Scientist: How does the starting antibody Fv sit on its target, acetone carboxylase from Actinomycetes?

The target, possibly one domain of the protein, is: MADSGPAETRCSRRDCRASATWALVWNNPKVHTPDRRKVWVACDEHREYLTSFLDARGFLREVTPMAEFEG

The starting design is: VH: EVQLLESGGGLVQPGGSLRLSCAASGFTFYIDMMMWVRQAPGKGLEWVSGILVLLDATVYADSVKGRFTISRDNSKNTLYLQMNSLRAEDTAVYYCAYELYDLKYKRLSAIWGQGTMVTVSS VL: DIQMTQSPSTLSASVGDRVTITCRASQSISIYLAWYQQKPGKAPKLLIYKASTLQSGVPSRFSGSGSGTEFTLTISSLQPDDFATYYCQQGLLPFTFGQGTKVEIK

Modelled complex:
């Protein structure tokens, strides 16, 4: 096993090494079909920034705690 | 306090090229978008191009696609606009602008430079 | 590109008046609309984004509403500092601006 606990998931912010606690599902309507689910993961520190980035452009679809996220 | 300063404007003949620069002074942690917006004399605002920072994705207005290239230097926090095959209708004040996530107010905010004039004329 | 049409093009008003500017999109943009204020010789200033979210430091007399294709900027009681040109901007990339609405002293 790569990890003894949950699957290895590091915050998606460049150069962040913190464990992710949130999943952010997103889709860019200009390049993706409506059913395409892209996922970023965020630590507590970066959750608001990453959410704001995706939401400002209409890309954000879902914000879910990692413990509840099924992919 | 973040301030933006454009440079590189001037007079150029049709078909010519210019490179605009936008230098940021001050420090910001969370940039969403870096962009160029232009305004012809006496006219309204026209969005030109932008970079979605977290996706490193560039987007262009149809009027400039294939002629203009937006880029940035991450180490210097500097935004560029390479303008080729310039036309008279490209004559405008060119503003750089950053959209930011403001950690204090938890809101999107925007900062703009003062603009640099580009004149395309024979 | 999504076309944005503002009305009116010019509006004359007195201090204290309620001012309403409308903006229409050529196709639905959901709530992804921003309002900018610009004074002569100055860069634009963001007032509102996502149709109704007020930027920090913007007076509460400014408000925005709408979704889909129809949007409104309202100034509840016009002040001397509010005489300016206002632009709507749709926030689905590539961005586009409306042609502007100049608010002038009556």
């Amino acid at each position: 096993m790569a990890d003894s606990g949950p699957a290895e998931t590091r915050c998606s912010r460049r150069d962040c090494r913190a464990s992710a606690t949130w999943a952010l599902v997103w889709n860019n309507p200009k390049v993706h079909t409506p059913d395409r689910r892209k996922v970023w993961v965020a630590c507590d520190e970066h959750r608001e920034y990453l959410t704001s980035f995706l939401d400002a452009r209409g890309f954000l679809r879902e914000v879910t705690p990692m413990a509840e996220f099924e992919g | 306090e973040v301030q933006l300063l454009e440079s590189g404007g001037g007079l150029v003949q049709p078909g010519g090229s210019l490179r605009l620069s936008c230098a940021a002074s001050g420090f910001t942690f969370y940039i969403d978008m870096m962009m160029w917006v232009r305004q012809a004399p006496g006219k309204g605002l026209e969005w030109v191009s932008g970079i979605l920072v977290l996706l490193d994705a560039t987007v262009y207005a149809d009027s400039v696609k294939g002629r203009f290239t937006i880029s940035r230097d991450n180490s210097k926090n500097t935004l560029y606009l390479q303008m080729n095959s310039l036309r008279a209708e490209d004559t405008a004040v060119y503003y750089c602008a950053y959209e930011l996530y403001d950690l204090k107010y938890k809101r999107l905010s925007a900062i703009w430079g003062q603009g640099t004039m580009v004149t395309v004329s024979s | 590109d999504i076309q944005m049409t503002q009305s009116p093009s010019t509006l004359s008003a007195s201090v204290g008046d309620r001012v309403t500017i409308t903006c229409r999109a050529s196709q639905s943009i959901s709530i992804y609309l921003a309002w900018y204020q610009q004074k002569p010789g100055k860069a634009p200033k963001l007032l509102i984004y996502k149709a109704s979210t007020l930027q920090s430091g913007v007076p509460s007399r400014f408000s925005g509403s709408g979704s889909g294709t129809e949007f409104t900027l309202t100034i509840s009681s016009l002040q001397p500092d509010d005489f300016a040109t206002y632009y709507c901007q749709q926030g689905l990339l590539p961005f586009t601006f409306g042609q502007g609405t100049k608010v002038e002293i009556k």

Colleague: It lies mainly along a target helix and the following loop. Numbering is sequential along each chain; I call antibody residues heavy or light, and the rest are the target's. Heavy Tyr30, Asp32, Leu52, Leu54 and Leu55 cover an aromatic patch formed by Trp40, Tyr49 and Phe53. Heavy Tyr101 rests on the helix, and light Tyr32 against Ala56 and Gly58. Salt bridges join heavy Glu99 to Arg57, heavy Lys106 to Glu48, and light Lys50 to Asp55. All structures and outcomes here are model predictions, untested by experiment.

Scientist: Taking the best design so far as the baseline, what does heavy p.Asp32Arg do?

Colleague: It is strongly disfavored by the calculation. The aspartate lies against Phe53, whereas the arginine variant has no reliable pose. A long, positive side chain may crowd this spot and repel nearby Arg57.

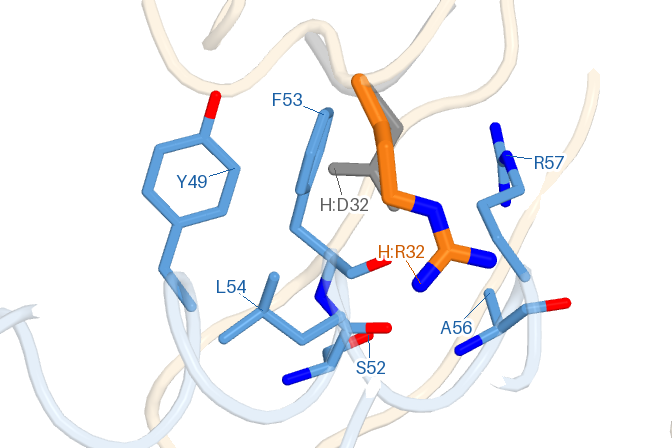
Heavy p.Asp32Arg is overlaid on the baseline pose, with the old side chain gray, the new one orange, and target residues including Phe53 and Arg57 blue. Each close-up shows one of several predicted models, with close polar atoms joined by dashes; only those that persist from model to model count as bonds in the text.

Scientist: What about heavy p.Ile31Met + light p.Leu93Asp?

Colleague: The calculation strongly disfavors the pair. In the baseline, heavy Ile31 hydrogen-bonds through its backbone to Tyr49, and light Leu93 grazes Lys30. The variant cannot be placed confidently, so the contacts don't reveal which replacement hurts.

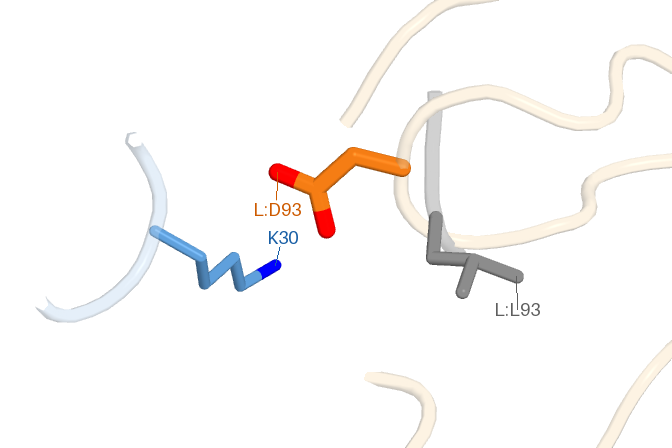
Light p.Leu93Asp is shown beside target Lys30.

Scientist: And heavy p.Leu54Asn + light p.Tyr32Arg?

Colleague: That variant is disfavored. Heavy Leu54 normally covers Trp40, Tyr49 and Phe53, while light Tyr32 meets Ala56 and Gly58. More polar side chains plausibly sacrifice that packing, though the new arrangement is uncertain.

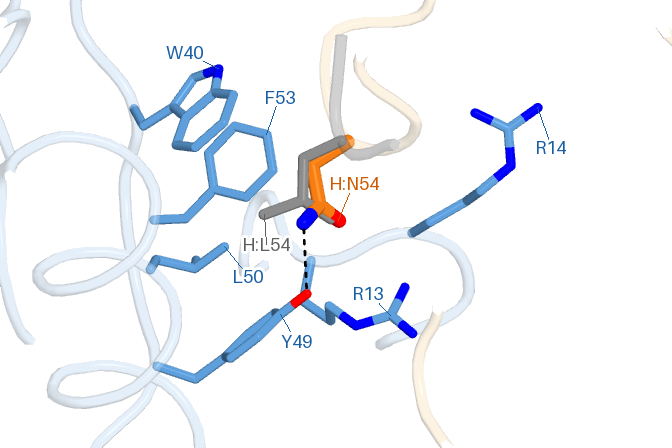
Heavy p.Leu54Asn appears with target Trp40, Tyr49 and Phe53.

Scientist: How does heavy p.Phe29Gly + heavy p.Tyr30Asp fare?

Colleague: It is heavily disfavored, with no dependable pose. The ring of heavy Tyr30, which leans on His46 and Tyr49, is removed. Heavy Phe29 has no steady target contact, but it may support the loop from within, which glycine could not do.

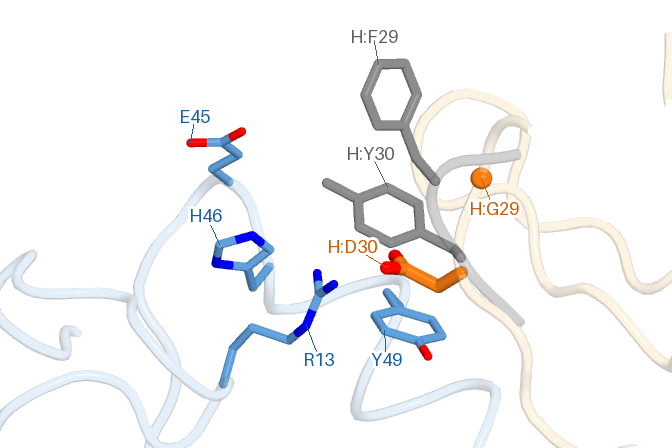
Heavy p.Phe29Gly + heavy p.Tyr30Asp is overlaid on the baseline pose near target His46 and Tyr49.

Scientist: What happens with heavy p.Ile31Leu + heavy p.Ala57Gln + light p.Gly91Leu?

Colleague: The calculation favors it, and it becomes the baseline. Heavy Leu31 keeps the backbone bond to Tyr49. Heavy Gln57 reaches Asn28 with a hydrogen bond, where alanine had no lasting contact. Light Leu91 brushes Arg57 as well as Ala56, and heavy Met33, light Tyr32 and light Leu93 now pack against Arg57. The added bond and snugger arginine could both help, but no single replacement can take the credit.

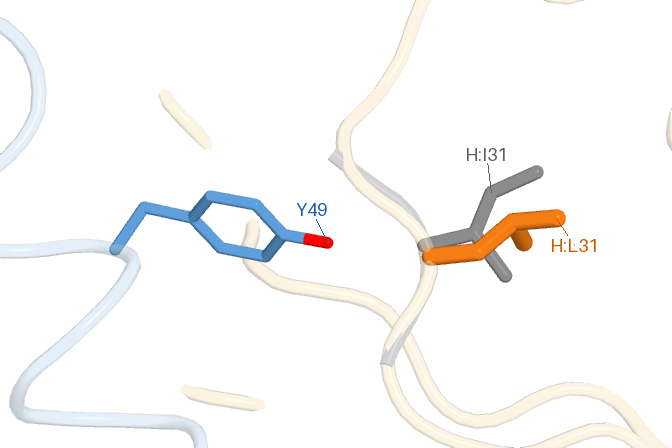
Heavy p.Ile31Leu is shown beside target Tyr49.

Scientist: From there, what of heavy p.Gln57Arg + light p.Phe95Ile?

Colleague: This is strongly disfavored. It removes the glutamine that bonds to Asn28 and a ring that rests on Arg57. With no trustworthy pose for the variant, I can't apportion the damage.

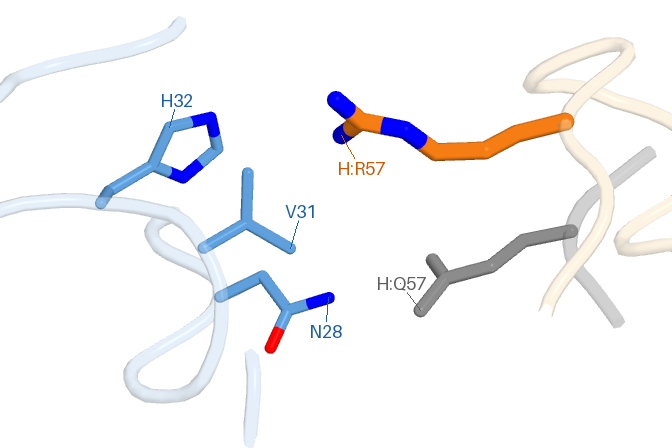
Heavy p.Gln57Arg appears with target Asn28, Val31 and His32.

Scientist: And heavy p.Leu52Ser + light p.Tyr32Thr?

Colleague: The calculation disfavors them. Heavy Leu52 contacts Phe53, Arg57 and Phe59, while serine only skims Phe53. Light Thr32 hydrogen-bonds to the Arg57 backbone but gives up the tyrosine's packing on Ala56 and Gly58. Heavy Leu31 loses its bond to Tyr49, and heavy Asp32 loses the salt bridge to Arg57 that it has in the baseline. Gains elsewhere, including a bond from heavy Tyr30 to His46, apparently don't compensate.

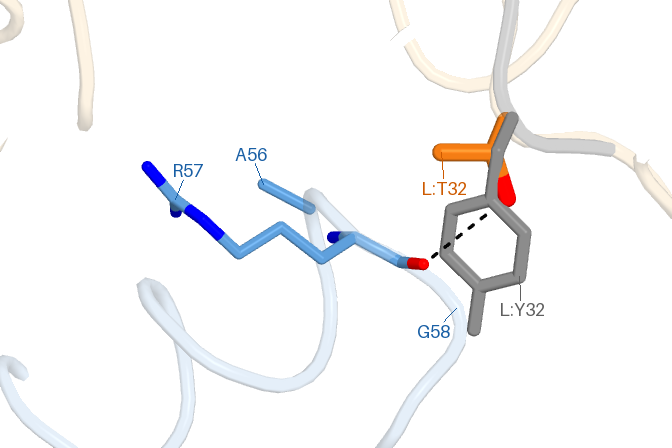
Light p.Tyr32Thr is shown near target Ala56, Arg57 and Gly58, with the old binder overlaid on the new pose.

Scientist: What does heavy p.Val53Pro + light p.Tyr32Arg give?

Colleague: A strongly disfavored variant whose position is unresolved. Heavy Val53 hardly reaches Phe53, but proline might distort its loop. Arginine in place of light Tyr32 swaps a ring lying on Ala56, Arg57 and Gly58 for a charge that Arg57 may repel.

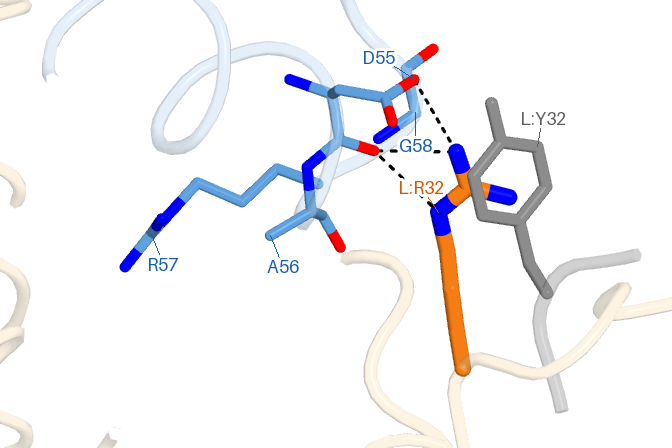
Light p.Tyr32Arg appears with target Asp55, Ala56, Arg57 and Gly58.

Scientist: How about heavy p.Asp32Leu?

Colleague: It is favored by the calculation and carried forward. Leucine gives up the salt bridge to Arg57 but packs against Tyr49 as well as Phe53. Arg57 gains hydrogen bonds with light Tyr49 and the light Leu91 backbone, while losing light Tyr32's packing. Since the replacement comes alone, it suggests that hydrocarbon suits this aromatic surface better than charge, consistent with arginine's result here.

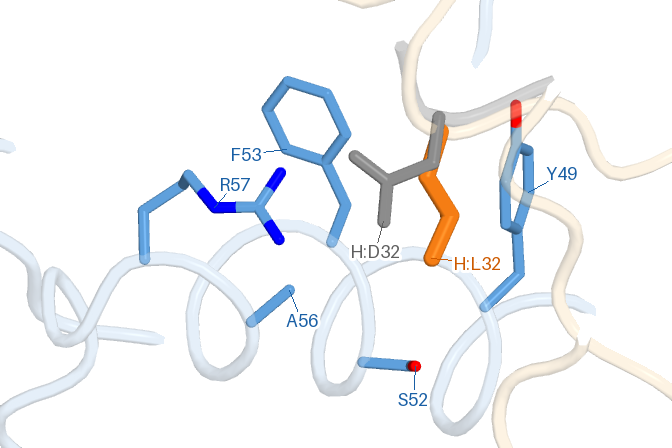
Heavy p.Asp32Leu is shown with target Tyr49, Phe53 and Arg57.

Scientist: And light p.Leu93Pro?

Colleague: The calculation has no clear preference, so leucine stays. Proline leaves Arg57 and just grazes Lys30. Other contacts seem to balance: light Tyr32, for example, regains packing on Arg57 but loses a hydrogen bond to Asp55.

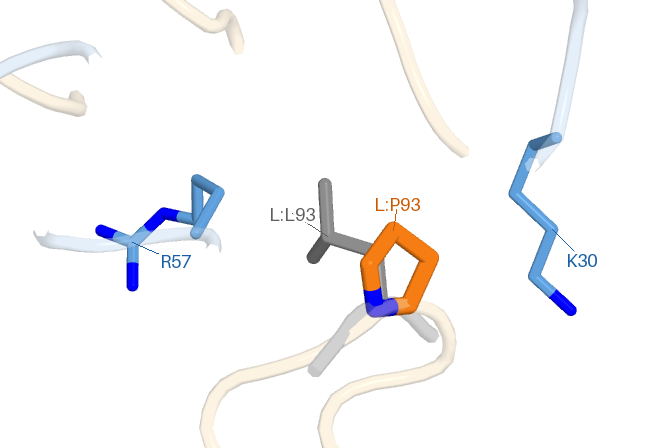
Light p.Leu93Pro appears with target Lys30 and Arg57.

Scientist: What comes of heavy p.Leu31Ser + heavy p.Glu99Lys?

Colleague: The pair is sharply disfavored, and no convincing pose emerges. Heavy Leu31 bonds to Tyr49 through its backbone, which serine could also do. The likelier culprit, though not isolated, is heavy Lys99, which puts a like charge where Arg57 had a salt-bridge partner.

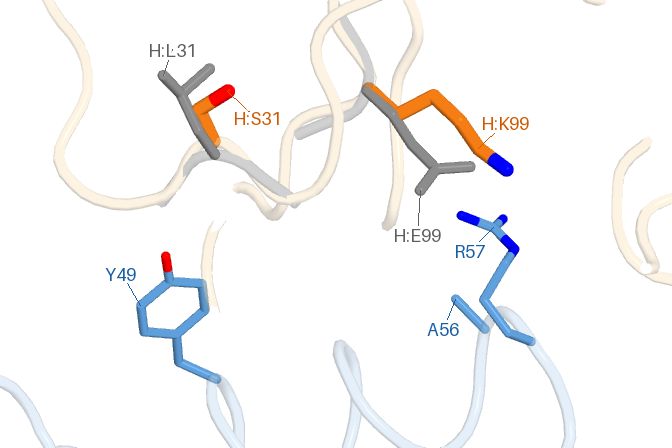
Heavy p.Leu31Ser + heavy p.Glu99Lys is overlaid on the baseline pose near target Tyr49, Ala56 and Arg57.

Scientist: And heavy p.Leu31Thr + light p.Phe95Thr?

Colleague: The calculation favors this pair, so both enter the baseline. Heavy Thr31 preserves the backbone bond to Tyr49, and light Thr95 only brushes Arg57, where phenylalanine packed. Light Leu93 gains Phe59, light Tyr32 shifts its packing from Ala56 to Asp55, and light Tyr49 loses its bond to Arg57. These exchanges don't clearly explain the gain.

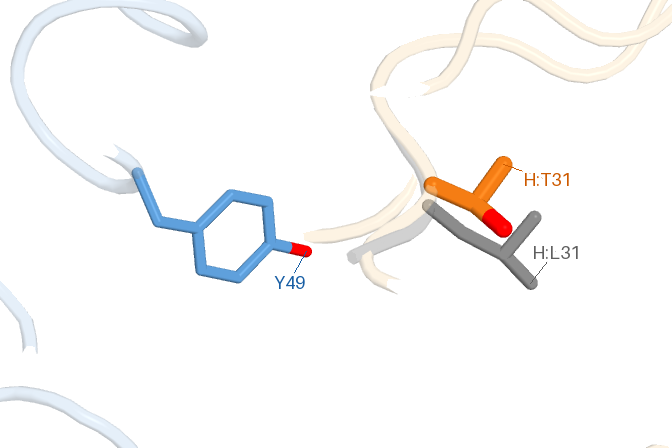
Heavy p.Leu31Thr is shown beside target Tyr49.

Scientist: What about heavy p.Tyr30Lys + heavy p.Met34Lys?

Colleague: It is neither favored nor disfavored, and the baseline stands. Heavy Lys30 rests on Tyr49 as tyrosine does, presumably through its hydrocarbon stem. Heavy position 34 makes no persistent target contact either way.

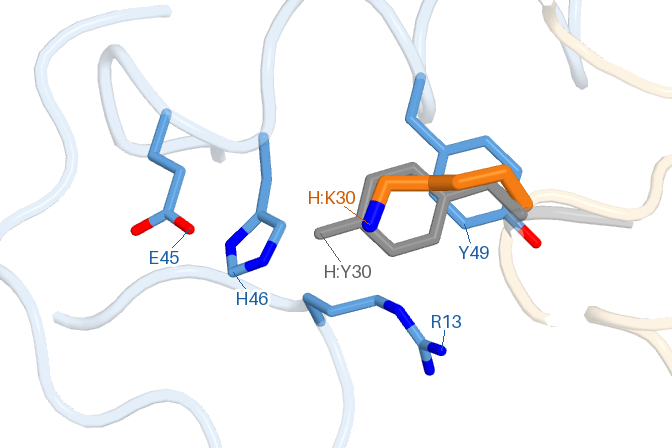
Heavy p.Tyr30Lys appears with target Glu45, His46 and Tyr49.

Scientist: How does heavy p.Leu54Asn + heavy p.Leu55Gly + light p.Leu93Met do?

Colleague: It is strongly disfavored. Heavy Asn54 hydrogen-bonds to the backbone of Ser12 and Arg14 but loses Tyr49. Heavy Gly55 abandons the leucine's packing on Trp26, Trp40, Phe53 and Phe59. Light Met93 keeps Arg57 but not Phe59, and heavy Gln57 loses Asn28. The new bonds seem a poor exchange for uncovering the aromatic patch.

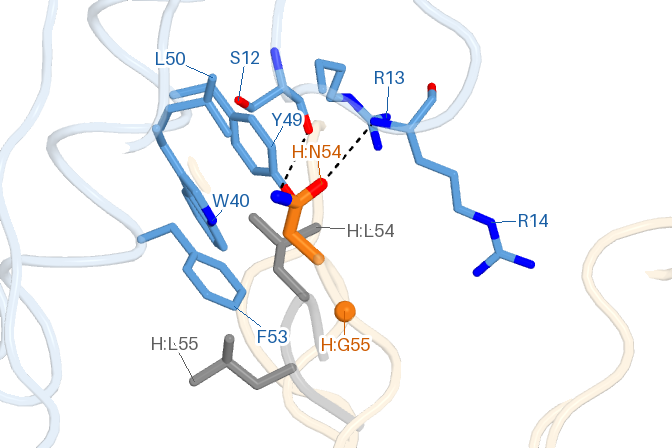
Heavy p.Leu54Asn + heavy p.Leu55Gly is shown with target Ser12, Arg14, Trp40, Tyr49 and Phe53.

Scientist: And heavy p.Leu54Phe + heavy p.Leu55Arg + light p.Leu92Phe?

Colleague: The calculation disfavors it, and the pose shifts. Heavy Phe54 retains the leucine's partners and adds Leu50 and a backbone bond to Arg14. Light Phe92 reaches Pro29, Lys30 and Phe59, where leucine merely skimmed Arg57. However, heavy Arg55, though bonded to the Ser12 backbone, keeps only Trp40 among its aromatic partners. Heavy Leu52 also loses Phe59, and heavy Gln57 loses Asn28. Those losses may outweigh the additions.

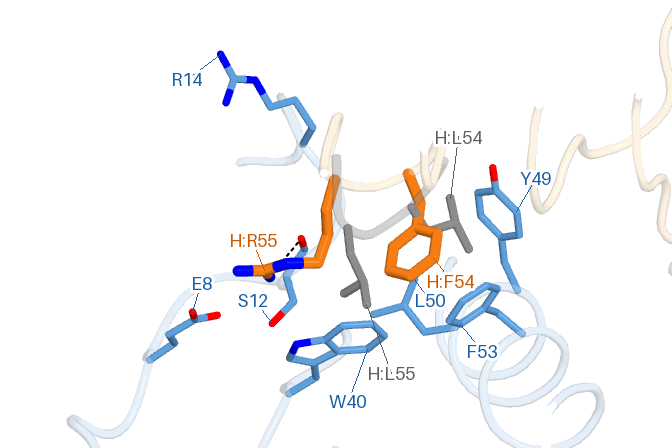
Heavy p.Leu54Phe + heavy p.Leu55Arg appears near target Ser12, Arg14, Trp40 and Phe53, with the old binder overlaid on the new pose.

Scientist: What does light p.Leu91Trp do?

Colleague: It comes out about level and isn't kept. The backbone bond to Arg57 survives, and the ring adds packing on Ala56, while light Tyr32 moves its packing from Asp55 to Ala56 and Arg57. Extra bulk seems tolerated without being useful.

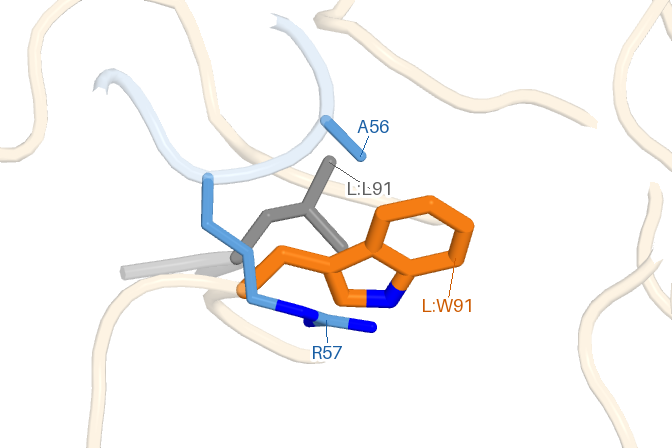
Light p.Leu91Trp is shown with target Ala56 and Arg57.

Scientist: What about heavy p.Tyr30Leu + heavy p.Met33Gln + heavy p.Leu54Val?

Colleague: That combination is disfavored by the calculation. Each position keeps its partners: heavy Leu30 meets Tyr49, heavy Gln33 meets Arg57, and heavy Val54 meets Trp40, Tyr49 and Phe53. The contacts therefore don't explain it, although the shorter valine might fit less closely.

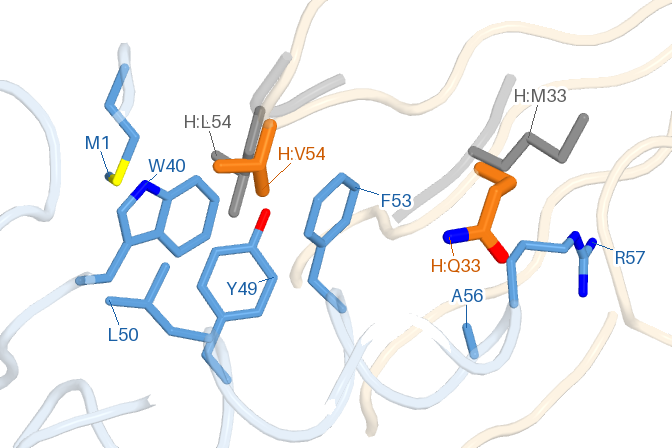
Heavy p.Met33Gln + heavy p.Leu54Val appears with target Trp40, Tyr49, Phe53 and Arg57.

Scientist: And heavy p.Asp56Asn?

Colleague: The calculation is essentially indifferent, so aspartate remains. Neither side chain steadily touches the target, which probably explains why removing the charge matters little.

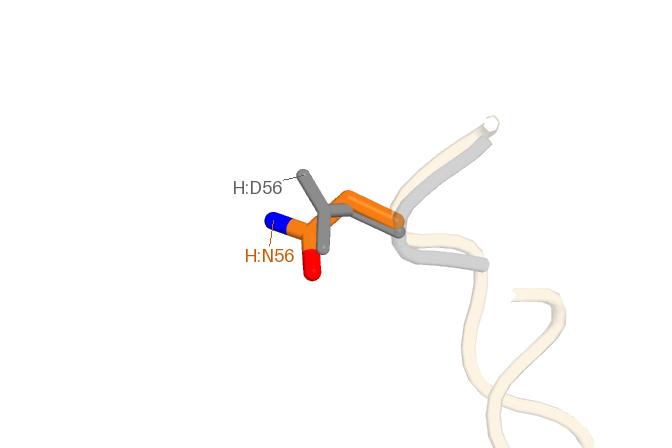
Heavy p.Asp56Asn is shown with no target residue close enough to draw.

Scientist: Which design is best overall?

Colleague: The one carrying heavy p.Ile31Thr + heavy p.Asp32Leu + heavy p.Ala57Gln + light p.Gly91Leu + light p.Phe95Thr. It is strongly favored over the start, with a confidently predicted interface.

Its sequence is: VH: EVQLLESGGGLVQPGGSLRLSCAASGFTFYTLMMMWVRQAPGKGLEWVSGILVLLDQTVYADSVKGRFTISRDNSKNTLYLQMNSLRAEDTAVYYCAYELYDLKYKRLSAIWGQGTMVTVSS VL: DIQMTQSPSTLSASVGDRVTITCRASQSISIYLAWYQQKPGKAPKLLIYKASTLQSGVPSRFSGSGSGTEFTLTISSLQPDDFATYYCQQLLLPTTFGQGTKVEIK

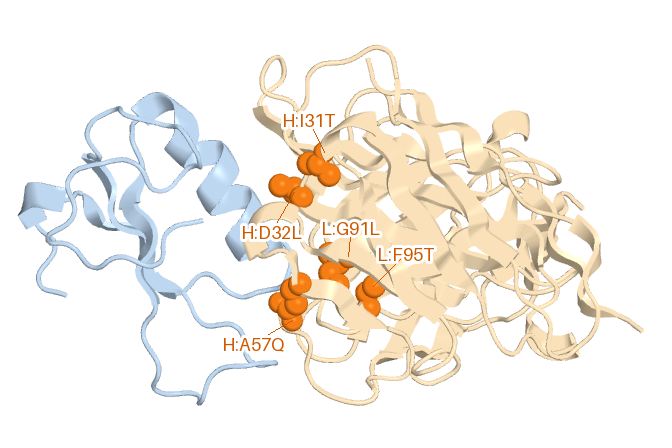
The whole final complex shows the target in pale blue and the binder in pale orange, with side chains that differ from the start as orange spheres.

Scientist: So what does this target want from a binder?

Colleague: The predictions favor nonpolar cover over Trp26, Trp40, Tyr49, Phe53 and Phe59, supplied by leucines at heavy 32, 52, 54 and 55. The evidence is cleanest at heavy 32, since the others change only in combination.

Around that core, the favored design matches the target's charges: heavy Glu99 with Arg57, heavy Lys106 with Glu48, and light Lys50 with Asp55. Heavy Met33 and light Leu93 flank Arg57, heavy Gln57 bonds to Asn28, and heavy Tyr101 and light Tyr32 combine packing with hydrogen bonds. Heavy 31 and light 91 bond through their backbones and accept more than one side chain.

The predictions argue against arginine at heavy 32 and, less directly, against positive charge at heavy 99 or light 32, all near Arg57. They also disfavor variants that shrink the core leucines or make them polar, even when new hydrogen bonds appear in return.